Designing a minibinder against Hfq

This site on Hfq, an RNA-binding protein from Bacillota, posed a mixed chemical problem. A strand edge offered backbone groups that needed hydrogen-bond partners, while the neighbouring helix and sheet carried aromatic and aliphatic side chains. A binder had to satisfy the first while fitting against the second.

Target sequence: MKNTINIQDQFLNQLRKEGIQVTVFLLNGFQLRGYIKGFDNFTVLLEVQGKQQLIYKHAISTFAPERNIHFETEQ

Starting minibinder, 70 residues: GPFLIMVRSSKGNPAWLLLEPDEDGDEATVVGIEPIGDVELSEDEIDELEELAKKEYRRVVKILRAAAAQ

Structure prediction before any mutation:
Amino acid sequence: MKNTINIQDQFLNQLRKEGIQVTVFLLNGFQLRGYIKGFDNFTVLLEVQGKQQLIYKHAISTFAPERNIHFETEQ
Amino acid sequence: GPFLIMVRSSKGNPAWLLLEPDEDGDEATVVGIEPIGDVELSEDEIDELEELAKKEYRRVVKILRAAAAQ
Repeated sequence: MKNTINIQDQFLNQLRKEGIQVTVFLLNGFQLRGYIKGFDNFTVLLEVQGKQQLIYKHAISTFAPERNIHFETEQ
Repeated sequence: GPFLIMVRSSKGNPAWLLLEPDEDGDEATVVGIEPIGDVELSEDEIDELEELAKKEYRRVVKILRAAAAQ
């Protein structure tokens, strides 16, 4: 298993830069669908239907990007 | 692309796991793990967290597919 430091930062930056829609699963079972507009160490700014919501990271269980194929290039 | 999933071991130690979906998307391979906090995860905890994340992945995919079918 590869131990990767700063996985969360790299992942969230990729979603933000590429404008990929993401479903965010919260620990209480709720789901939000939208776009990552920014984040810091404790929070994620998510745009849902044109409105921005600030979500604490400790409330999040899963970031599930839309299934659009985004292949990593090897070259 | 990959999913980022937070799971907690039976000892209470949380981690973010990066999961790369297989070609058909039914299963995923864990390609990264980042402990939350300054906690050293044991080999048994890593195995546990990987299985929990794969299970959560399968649950999440089932939900997303049901929503897309509407």

Nobody measured binding here; every structure and effect described came from structure prediction.

In the starting model, the binder's first strand paired with the target's, with backbone hydrogen bonds from L4 to Hfq F63 and from M6 to Hfq S61. Its second and third strands met the Hfq helix, and its own helix covered Hfq F25. Each mutant was compared with its parent, the best design at that point. Residues belong to the binder unless assigned to Hfq.

I33L, in the third strand, scored level with the parent. Isoleucine had grazed Hfq K2, N3, T4 and I7, and leucine brushed only Hfq I7. Such glancing contacts apparently mattered little, and I33 stayed.

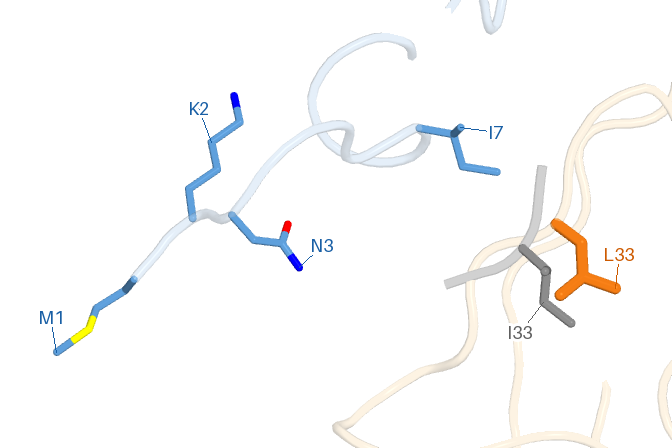
I33L, with the old side chain gray, the new one orange, and Hfq M1, K2, N3 and I7 blue. The close-ups each come from a single predicted structure, whose polar contacts are dashed; only those that persist from model to model count as bonds in the text.

L18I, in the second strand, made the modelled interaction much weaker. Leucine had rested against Hfq I7 and F11, and the mutant could not be placed reliably. Isoleucine is the same size but branches nearer the backbone, so shape probably mattered here as well as hydrophobicity.

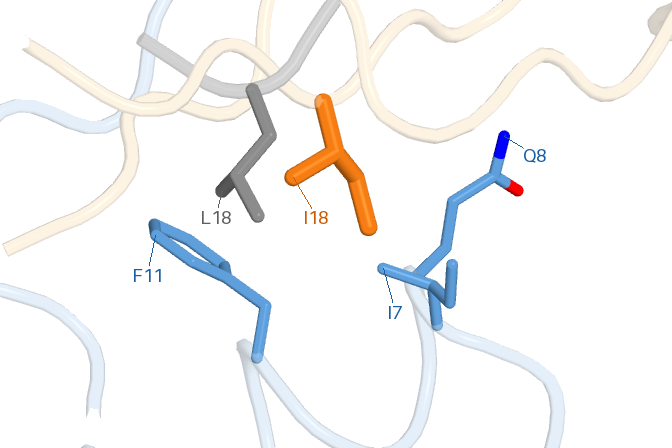
L18I beside Hfq I7, Q8 and F11.

L18E scored far below the parent, again without a dependable binding geometry. A carboxylate would presumably be costly to strip of water against Hfq I7 and F11, where leucine had offered plain hydrocarbon. The parent kept L18.

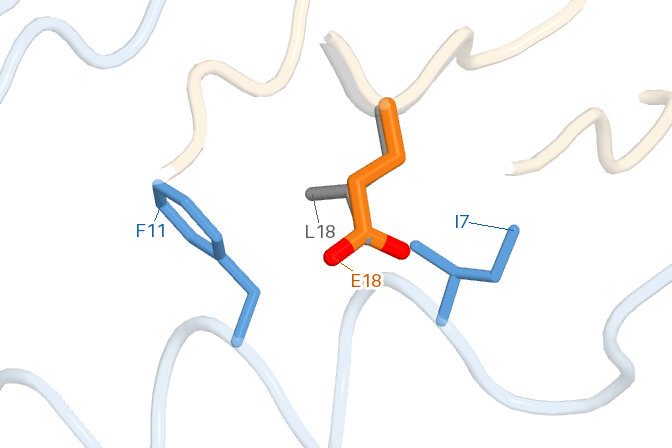
L18E laid onto the parent's pose, with Hfq I7 and F11.

L4W, in the first strand, was expected to hurt badly. Leucine had fitted among Hfq Q8, F11 and F63 while its backbone paired with the target strand. The mutant's placement was uncertain, but an indole may have been too bulky to fit there with the strands still paired.

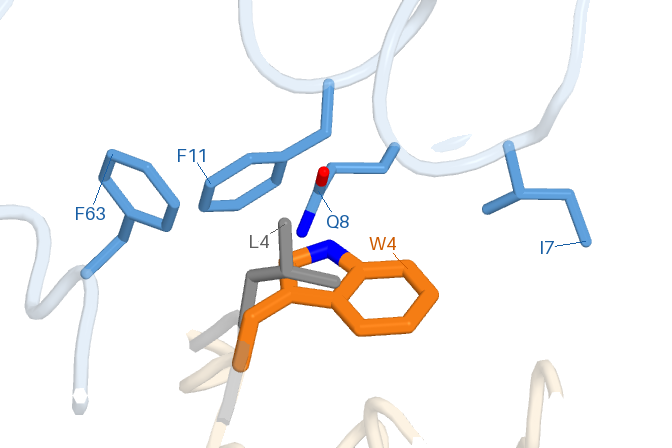
L4W among Hfq I7, Q8, F11 and F63.

With L4M the modelled interaction got weaker, and no clear pose emerged. Methionine is hydrophobic but unbranched and more flexible, and may have filled the space by Hfq F11 and F63 less snugly. L4 was retained.

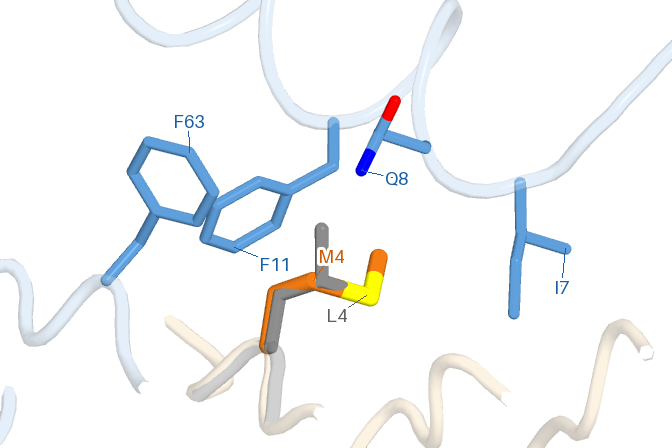
L4M among Hfq I7, Q8, F11 and F63.

G32Y, in the third strand, left the modelled interaction about unchanged. Glycine had only skimmed Hfq T4 and I7, whereas tyrosine lay against Hfq I7. However, M6 lost its packing with Hfq S61, and W16 with Hfq I60. Gain and losses may have cancelled, and the mutation was not kept.

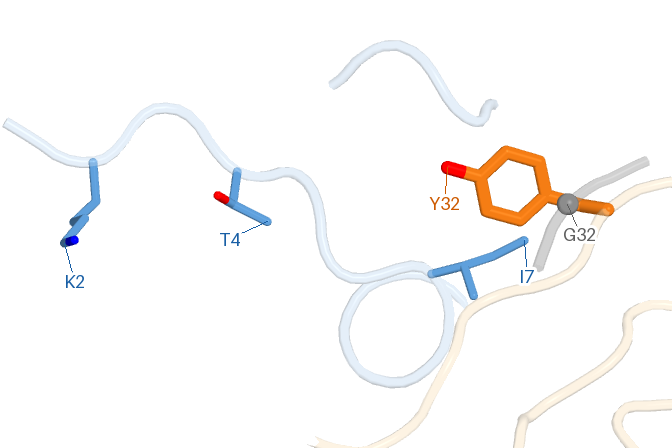
G32Y near Hfq K2, T4 and I7.

L18K with G32L scored below the parent. The pair gave no trustworthy pose, and its effects could not be separated. Still, a charge replacing leucine against Hfq I7 and F11 was a plausible cause, given the earlier mutants at position 18.

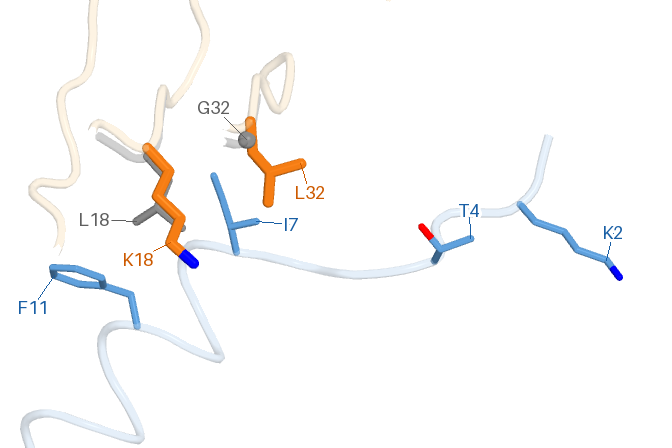
L18K and G32L with Hfq K2, T4, I7 and F11.

E50A, in the binder's helix, was expected neither to help nor to hurt. Neither residue held a lasting contact with Hfq, so the charge seemed dispensable. The parent stood.

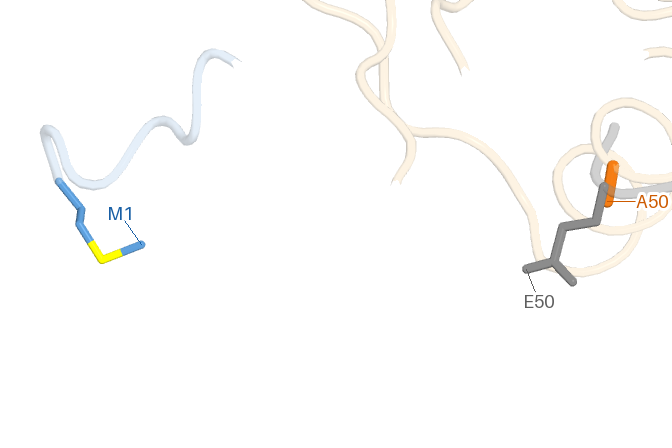
E50A with Hfq M1.

L4V with I46R weakened the modelled interaction and left the binder's position unresolved. Valine may have been too short to reproduce leucine's contacts with Hfq Q8, F11 and F63. I46, in the helix, had only grazed Hfq M1, but a cost from arginine could not be excluded.

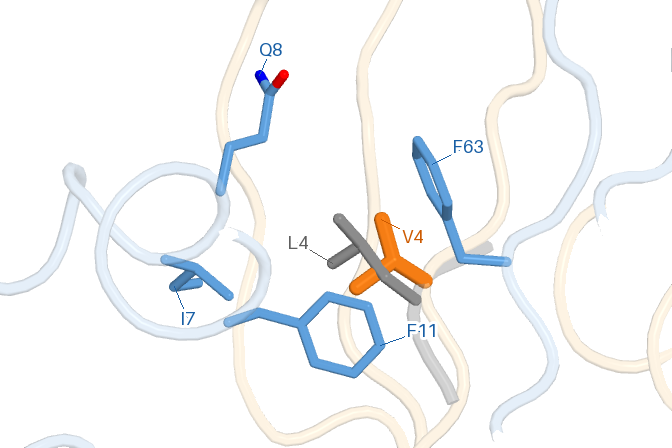
L4V among Hfq I7, Q8, F11 and F63.

I5Y with I46Y scored far below the parent. I5 had sat against Hfq T62 in the middle of the paired strand, where a large ring might disturb the pairing. Without a reliable pose or single mutants, neither tyrosine could be blamed alone.

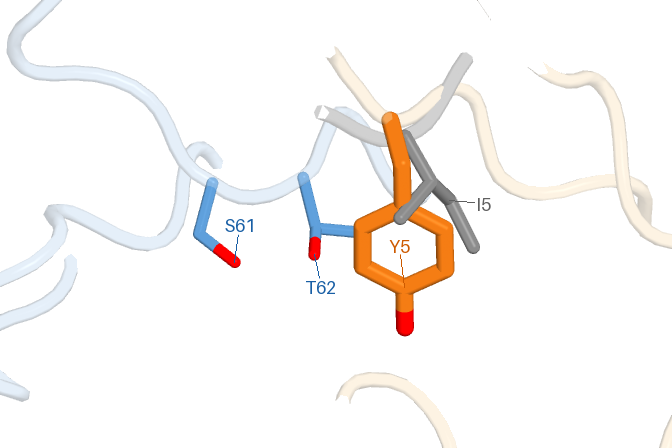
I5Y beside Hfq S61 and T62.

Together, F3L and L4I made the modelled interaction much weaker, with no settled pose. One removed the ring that had covered Hfq A64 and P65; the other put a beta-branched residue where leucine had met Hfq F11 and F63. Either could have spoiled the first strand's fit. Like the preceding pairs, this one was discarded.

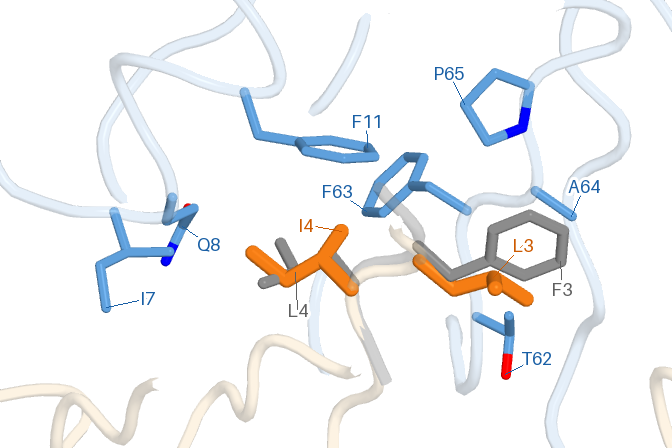
F3L and L4I with Hfq I7, Q8, F11, T62, F63, A64 and P65.

V30M, in the third strand, scored about the same as the parent and was not carried forward. Valine had made no consistent contact with Hfq, and the longer methionine found none either.

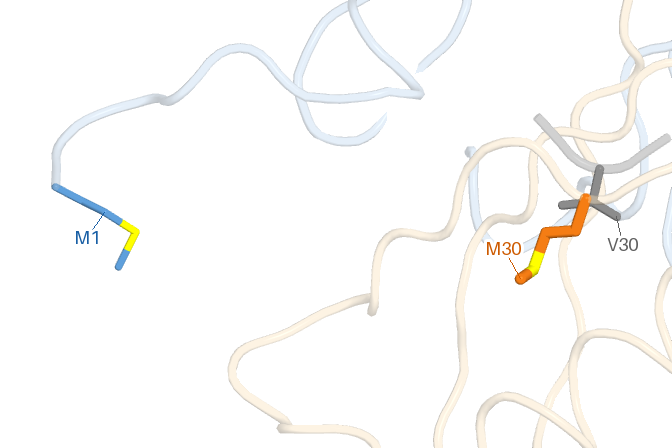
V30M with Hfq M1.

E50D made no appreciable difference to the modelled interaction, so E50 remained. The shorter acid also stayed out of the interface. F3 lost its contact with Hfq P65, apparently at little cost.

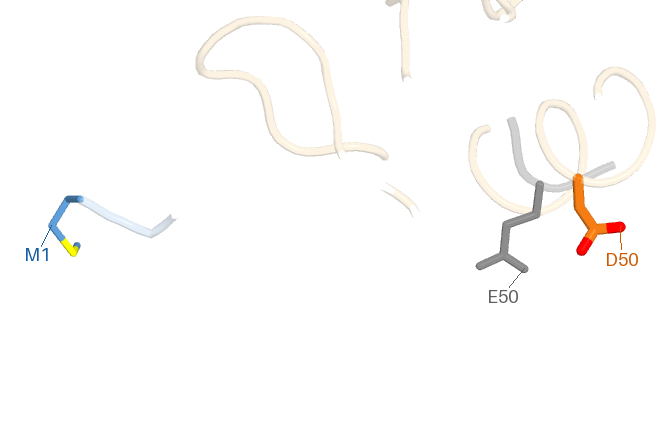
E50D with Hfq M1.

G1S, at the binder's N terminus, strengthened the modelled interaction and became the parent. Glycine had merely brushed Hfq N68. Serine settled against that residue and hydrogen-bonded to the backbone of Hfq R67. A small hydroxyl side chain suits exposed loop backbone, and probably helped secure the end of the first strand.

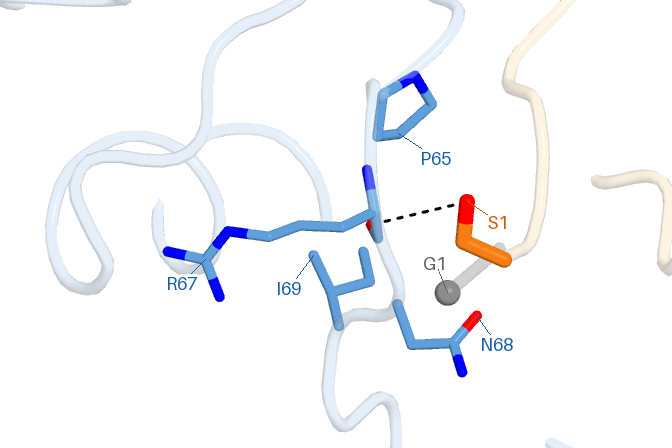
G1S beside Hfq P65, R67, N68 and I69.

D22K in a loop and K55A in the helix together scored above the parent, and both were kept. Neither position contacted Hfq steadily before or after, although I33 now packed against Hfq K2. Redistributed charge or alanine's preference for helices might have contributed, but the contacts did not establish a cause or single out either mutation.

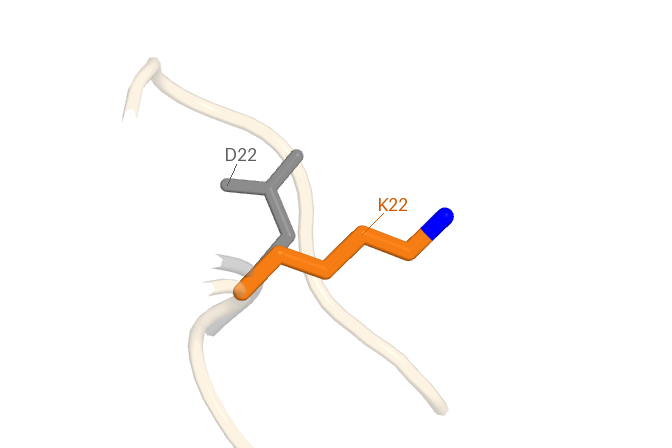
D22K, with no Hfq residue close enough to draw.

P14R, in the second strand, was expected to help and was carried forward. Proline had made no persistent contact, while arginine just reached Hfq H58; the packing of I33 against Hfq K2 disappeared. So light a touch hardly explained the gain. Replacing proline also restores a backbone NH, which may have suited the strand.

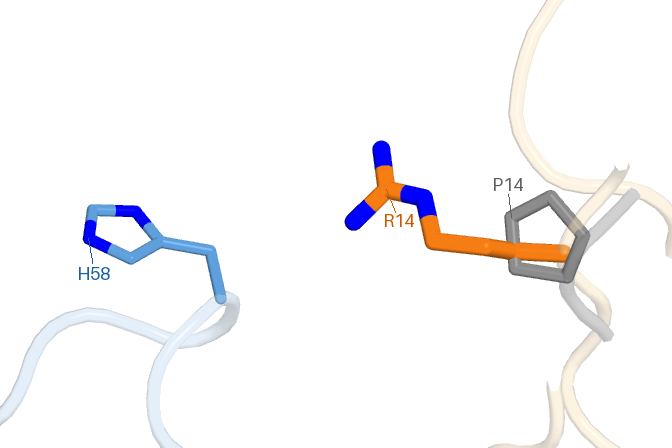
P14R near Hfq H58.

With L19A, also in the second strand, the modelled interaction got stronger, and the mutation was kept. Neither side chain engaged Hfq, but F3 gained a contact with Hfq T62. The smaller residue may have let the binder's sheet settle differently, though the evidence was indirect.

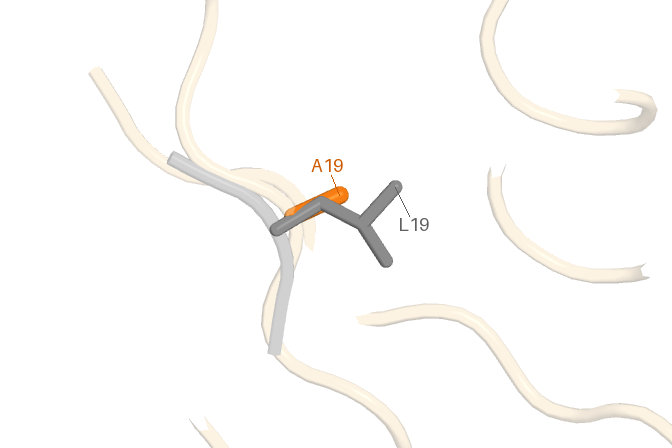
L19A, with no Hfq residue close enough to draw.

The best design thus carried G1S, P14R, L19A, D22K and K55A. It scored far above the starting design, and its interface was predicted with confidence.

Final sequence: SPFLIMVRSSKGNRAWLLAEPKEDGDEATVVGIEPIGDVELSEDEIDELEELAKAEYRRVVKILRAAAAQ

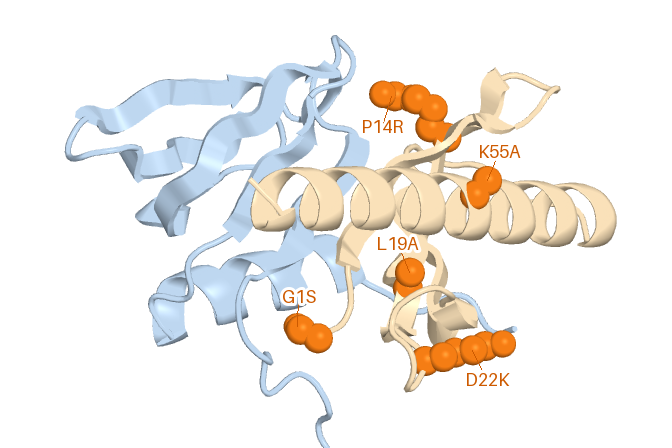
The final complex, with Hfq pale blue, the binder pale orange, and side chains that differ from the start as orange spheres.

The predictions favored a binder strand paired with Hfq S61 and F63 and lined with closely fitting hydrophobic side chains. Leucine was preferred at position 4, against Hfq Q8, F11 and F63, and at position 18, which ended against Hfq F11 and F71. A small polar serine at position 1 suited the Hfq loop at R67 and N68. Aromatic F3 and aliphatic I5 covered the surface around Hfq T62, though neither was mutated alone.

Other contacts persisted but were never tested: M6 against Hfq L27, the W16 ring against Hfq Q8, I60 and F63, E34 hydrogen-bonded to the backbone of Hfq I7 and Q8, and aliphatic V60, I63 and L64 over Hfq F25. The predictions argued against charge at position 18, excess bulk at position 4, and even conservative replacement of either leucine. They favored leaving that hydrophobic centre intact and making changes at the rim or away from the interface.